The surface that this nanobody covers on a BON domain-containing protein from Nitrospina is made of a short stretch of helix, the start of a strand and several loops. It offers charged side chains, small nonpolar patches and exposed backbone. Every structure here is computed, and every effect on binding is a judgement drawn from a predicted interface, not a measurement.

Target: MLRWMSCALLTIALLLPVSTYARELRQPWQILIDSVTYLRGLPEVAWVRVEGHHVLIGWTEPPRRFRAINLTAAKYASRALPKEEVHIVSLRANQDEWHPGSDEPSLCTTAAIKGEIIKTNC

Starting binder: QVQLVESGGGLVRTGGSLRLSCAASGSISSISPIKWYRQAPGLQREWIATILANGKPVYASSVEGRFTGSRENEETVYLYLNNLEPEDTAVYYCEVTDRSNGPAYWGQGTQVTVSS

Residues are numbered sequentially along each chain, not by an antibody scheme. The target's helix contributes R40 and G41, its strand A46 and W47, and its loops P43, T60, E61 and a group from A93 to E97. The binder meets them with its three hypervariable loops, CDR1 to CDR3, and with framework residues. At each step, substitutions are made in the incumbent, the best design so far, and the variant is compared with it.

With P33→K, the binder is predicted to grip the target worse. The binder's P33, in CDR1, rests against the target's P43, a nonpolar contact between two rigid rings. The lysine variant has no reliable pose, so its contacts cannot be read, but a long, charged chain is plausibly a poor replacement there. The starting design remains the incumbent.

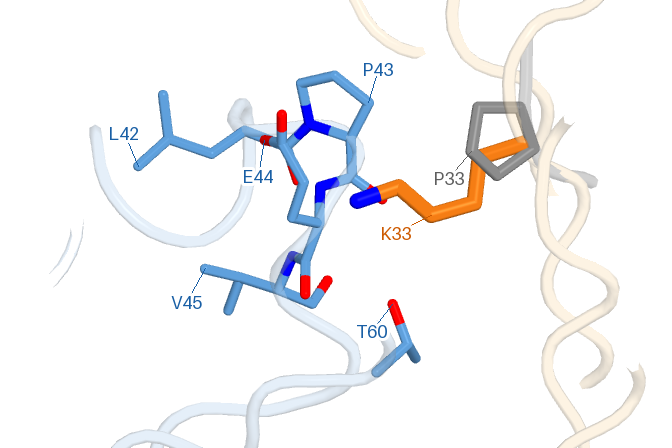
P33→K laid onto the earlier pose near target P43, with the old side chain gray, the new one orange and target residues blue. Dashes in these pictures mark polar contacts in a single prediction; the discussion ignores those that don't recur across predictions.

The V58→Y/T97→A variant is predicted to bind far more strongly than the incumbent, and replaces it. In CDR2, valine only grazes the target's T60 and A93, whereas tyrosine lies against T60 and E61 and hydrogen-bonds to E61. The binder's K56 also gains a salt bridge to E61. In CDR3, alanine keeps threonine's contact with the target's G41. Tyrosine's reach and hydroxyl offer an explanation, though this step cannot divide the credit.

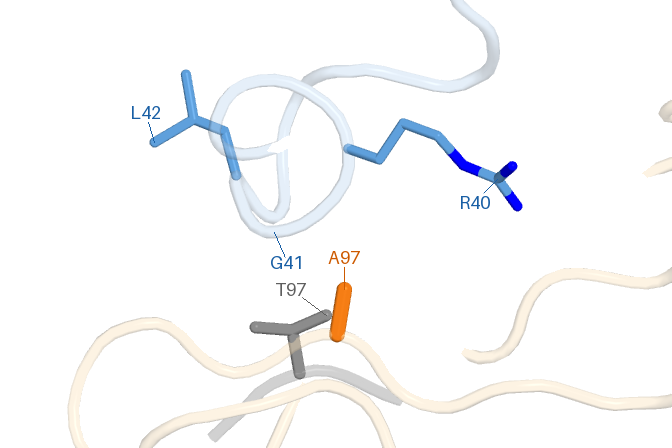
T97→A beside target R40, G41 and L42.

If the binder undergoes T50→S, its complex is expected to form about as readily. Threonine in CDR2 lies against the target's T60; serine, a methyl group smaller, instead contacts A46 and hydrogen-bonds to its backbone. The exchange appears to be an even one, and the incumbent keeps threonine.

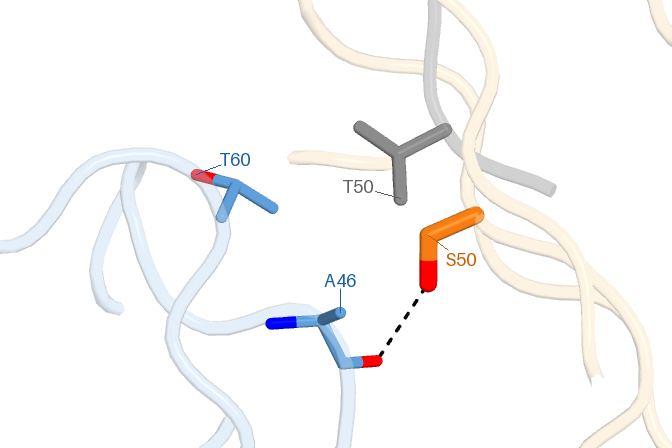
T50→S with target A46 and T60.

Against the incumbent, P33→K/E95→L is predicted to leave a far poorer binder, and is set aside. Again no dependable pose emerges. Besides disturbing the contact with the target's P43, the pair removes a CDR3 carboxylate near the target's R40, although glutamate only brushes that arginine in this incumbent. Leucine cannot complement the charge, which may compound the effect of the lysine.

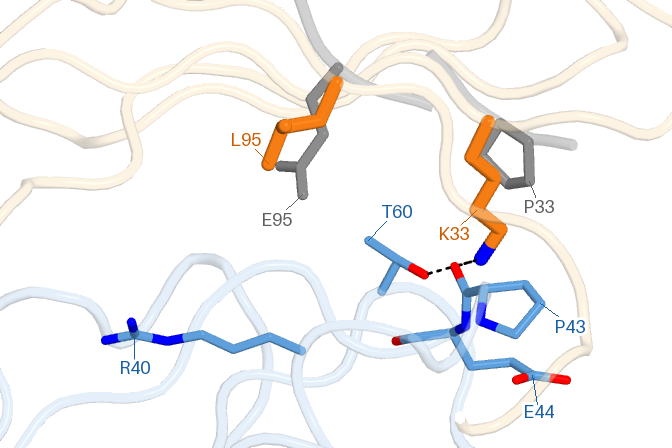
P33→K/E95→L with target R40, P43, E44 and T60.

With P33→G/R99→Q, the modelled grip is worse, and neither substitution is kept. Glycine makes no lasting contact where proline met the target's P43, while glutamine in CDR3 lies against P43 as arginine did. The binder's S32, K35 and A97 also come against P43, apparently without making up the difference. Loss of the proline ring is a plausible cause, but is not isolated here.

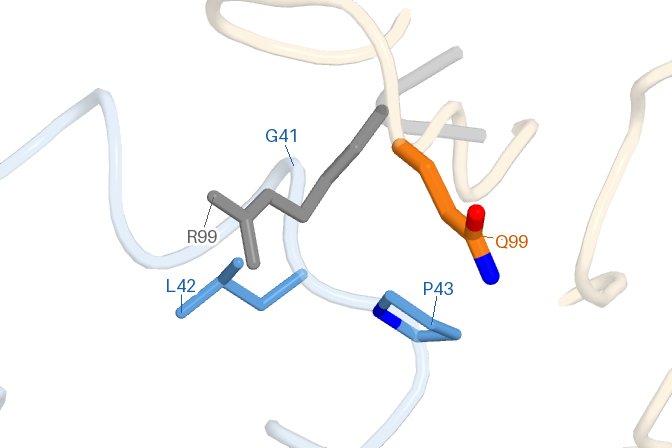
R99→Q near target G41, L42 and P43.

For R99→P, predicted binding is stronger than the incumbent's, and the proline is carried forward. Position 99 moves from the target's P43 to G41, at the end of the helix. The binder's I31 now meets P43, its K35 lies against A46, and its Y37 hydrogen-bonds to R40. Proline may help by restricting the shape of CDR3 and by removing a positive charge from the neighbourhood of the target's arginine.

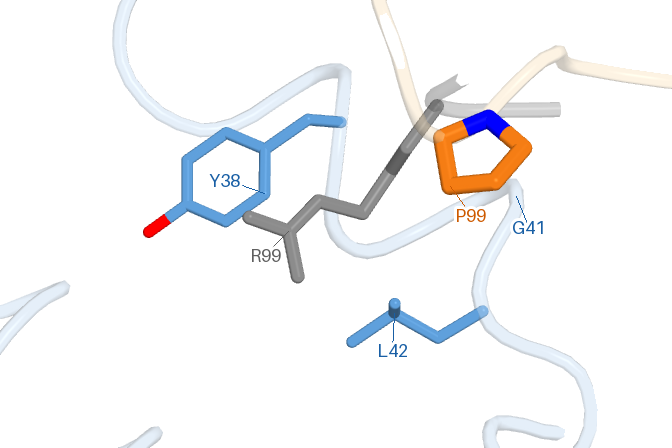
R99→P near target Y38, G41 and L42, with the old binder laid onto the new pose.

After T50→S/P103→A, the complex is expected to form more readily, and both substitutions enter the incumbent. Here threonine contacts the target's A46 and bonds to its backbone, while serine only skims A46 and T60. The binder's K35 takes up a bond to that backbone, and its L52 meets E61. In CDR3, alanine lightly touches the target's T37 and R40, where proline had no stable contact. Serine alone was neutral earlier, which hints at a role for alanine, but the background has since changed.

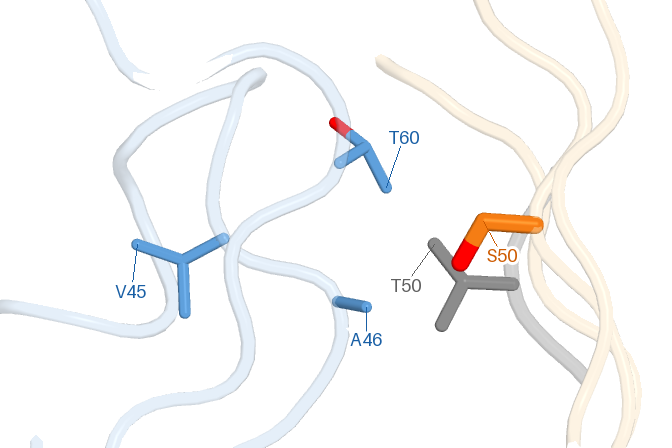
T50→S with target V45, A46 and T60.

S50→F/A103→L is predicted to make a far poorer binder, and the incumbent stands. Two small residues, one just reaching the target's A46 and T60 and the other its T37 and R40, become bulky and hydrophobic, and the variant cannot be placed with confidence. Light contact need not mean spare room: crowding at either site could account for the result.

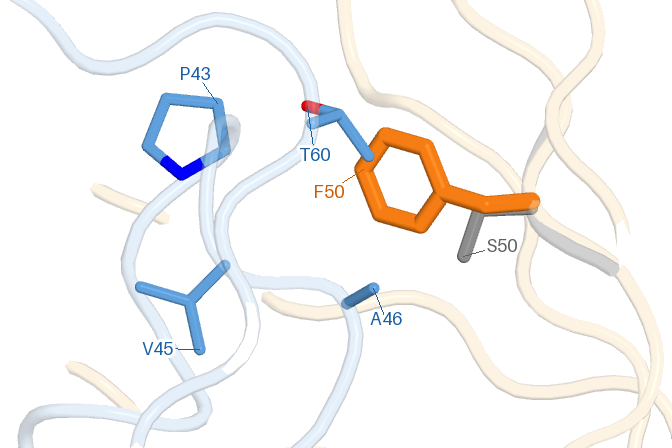
S50→F near target P43, V45, A46 and T60.

With A104→T, the binder is predicted to hold the target less well, so alanine stays. This CDR3 position goes from grazing the target's R40 to pressing against it. Meanwhile the binder's Y37 loses its hydrogen bond to R40, and its K35 loses one to the backbone of A46. The branched side chain seems to add contact at the expense of better-placed polar interactions.

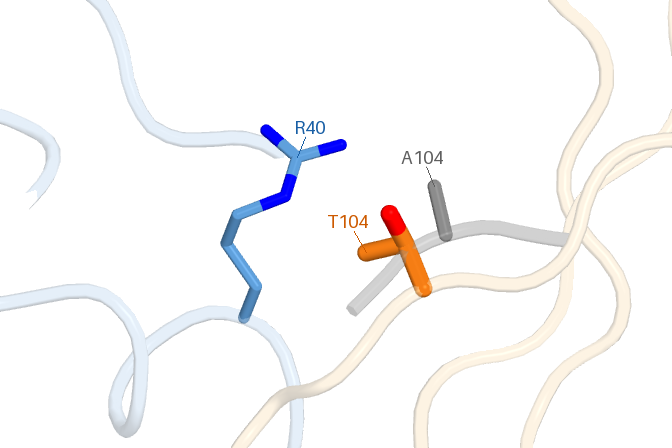
A104→T beside target R40.

The Y58→G variant binds far less strongly than the incumbent in the prediction, and is dropped. Glycine retains only a faint contact with the target's T60, giving up the ring's packing and the hydrogen bond to E61. The binder's K35 also loses its bonds to the backbone of V45 and A46. This single substitution shows that the tyrosine matters, probably as an anchor that helps position the rest of the interface.

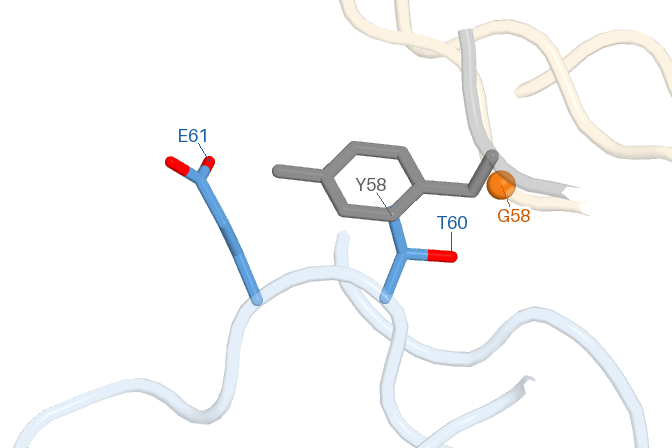
Y58→G with target T60 and E61.

If the binder undergoes D98→P/P99→K, the complex is expected to form far less readily, and the pair is not retained. Aspartate's marginal contact with the target's G41 disappears, while lysine touches G41 as lightly as proline did. Such small contact changes explain little. Moving the proline by one position may reshape CDR3, and lysine returns a positive charge to the loop.

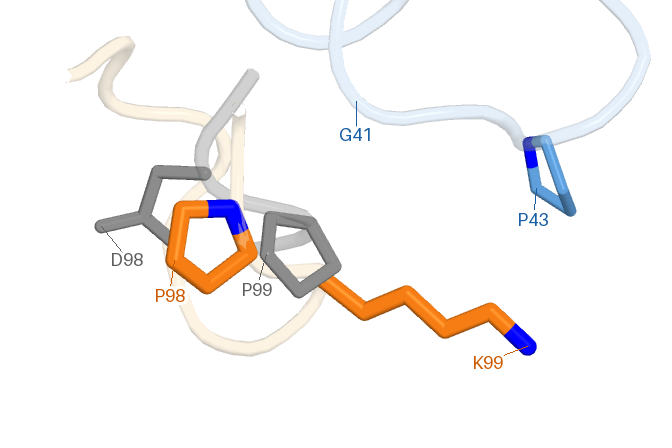
D98→P/P99→K near target G41 and P43.

Against the incumbent, E95→Y is predicted to yield a far poorer binder, so glutamate remains. The binder's E95 now forms a salt bridge with the target's R40, which tyrosine scarcely reaches. The hydrogen bond from the binder's Y37 to R40 goes too. A neutral ring evidently cannot stand in for the carboxylate, a reading consistent with the earlier leucine variant.

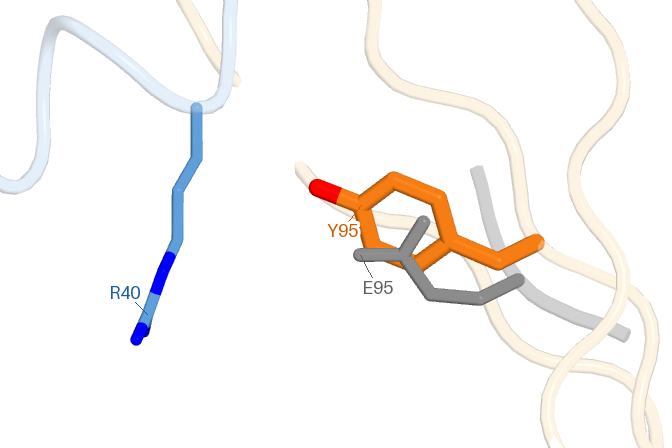
E95→Y beside target R40.

With A97→G, the predicted grip is about the same, and the incumbent is unchanged. Alanine lies against the target's R40, whereas glycine only brushes R40 and G41. The binder's K35 trades backbone bonds at V45 and A46 for one at R40, and the binder's W47 gains contacts with A46 and D96. The methyl group appears dispensable, or its loss is offset by these adjustments.

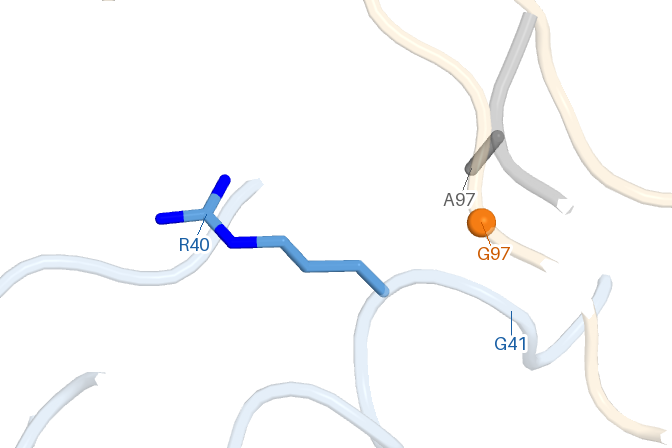
A97→G with target R40 and G41.

For I34→V/D98→P, computed binding is far weaker than the incumbent's, and both are discarded. Neither residue at CDR1 position 34 holds a contact with the target, and proline again loses aspartate's slight touch on G41. The neighbouring binder residue K35 loses its hold on A46. Two large setbacks now share P98, which suggests a backbone constraint unsuited to this position, although it is never tried alone.

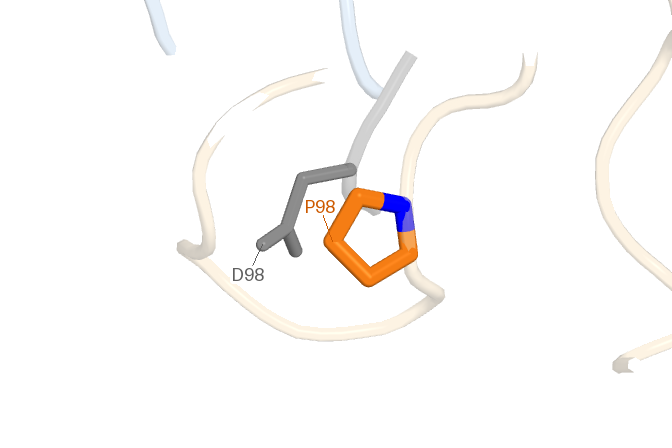
D98→P, with no target residue close enough to be drawn.

After A97→T/G102→A, the complex is expected to form less readily, and the incumbent stays. Threonine spreads over the target's T37, R40 and G41. At CDR3 position 102, glycine's backbone hydrogen bond to R40 gives way to alanine packing against the target's T37 and Y38. The pose shifts, and the binder's K35 loses its bonds to V45 and A46. Added bulk against the helix may be displacing the binder.

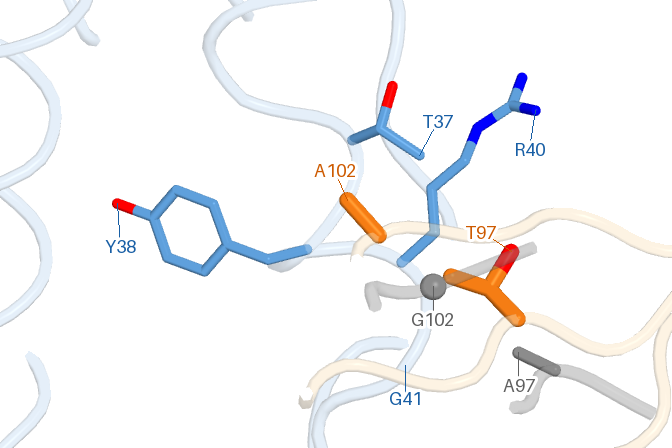
A97→T/G102→A with target T37, Y38, R40 and G41.

Y59→E/P99→I is predicted to leave a far poorer binder, and is not adopted. Glutamate in CDR2 loses tyrosine's glancing contact with the target's N94. Isoleucine, replacing a proline that just reaches G41, nestles among the target's I33, V36, T37, R40 and V48. These hydrophobic contacts look attractive, but they belong to a different pose and so are not an addition to the existing interface.

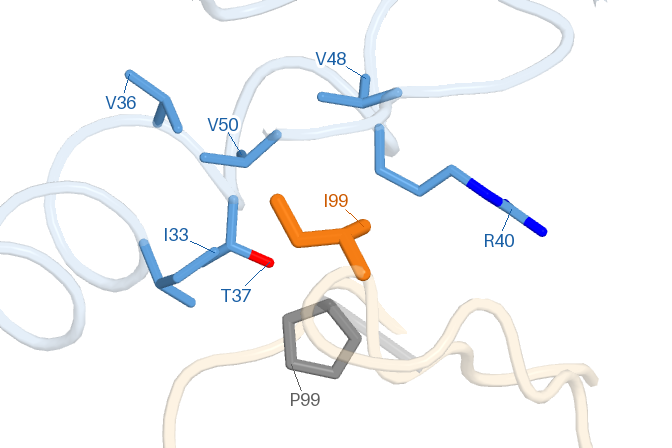
P99→I among target I33, V36, T37, R40, V48 and V50, with the old binder laid onto the new pose.

With D98→N/A104→K, the modelled grip is far worse, and neither is carried forward. Asparagine grazes the target's G41 as aspartate did, but lacks its charge. Lysine presses against the target's R40, bringing two positive groups together, and R40 loses both its salt bridge with the binder's E95 and its hydrogen bond with Y37. Repulsion and crowding are likely causes, though the two substitutions are not separated.

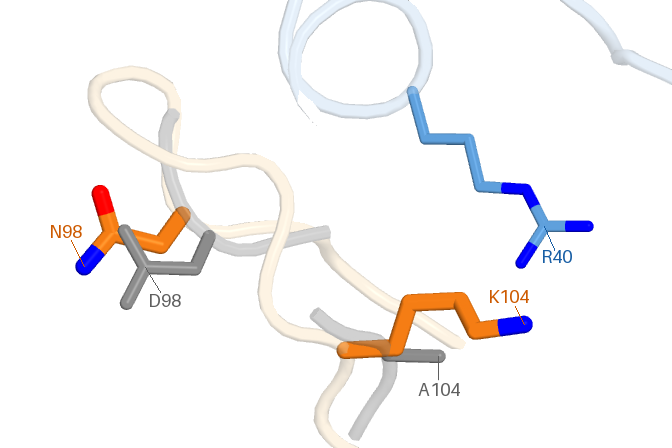
A104→K/D98→N with target R40.

The best design overall is the last incumbent, carrying T50→S/V58→Y/T97→A/R99→P/P103→A. It has a confidently modelled interface and is predicted to bind far better than the starting design.

Final binder: QVQLVESGGGLVRTGGSLRLSCAASGSISSISPIKWYRQAPGLQREWIASILANGKPYYASSVEGRFTGSRENEETVYLYLNNLEPEDTAVYYCEVADPSNGAAYWGQGTQVTVSS

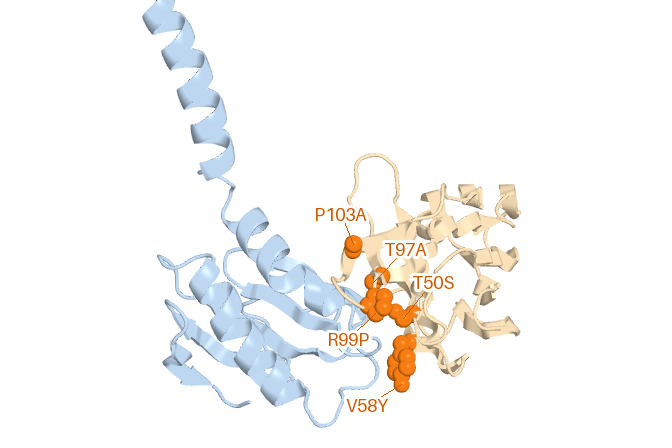
The final complex, with the target pale blue, the binder pale orange and the side chains that differ from the start as orange spheres.

The predictions favor a binder that satisfies two charged sites on this target. At the target's R40, they favor a carboxylate at binder position 95, supported by hydrogen bonds from the Y37 side chain and the G102 backbone. At the target's T60 and E61, they favor a tyrosine at position 58 that both packs and hydrogen-bonds, accompanied by L52 and the positive charge of K56. Between these sites, the binder's P33 covers the target's P43 and its K35 bonds to the backbone of V45 and A46. The binder's W47 and S61, never varied, meet the target's strand and the loop bearing A93 and D96.

Around these contacts the predictions favor small side chains: serine or threonine at binder position 50, alanine or glycine at 97, glycine at 102, and alanine at 103 and 104, with proline at 99. Several of these preferences rest on paired substitutions and are correspondingly less certain. The changes to avoid are losing the ring at 33 or 58, neutralizing 95, placing proline at 98, and adding bulk or further positive charge beside the target's R40.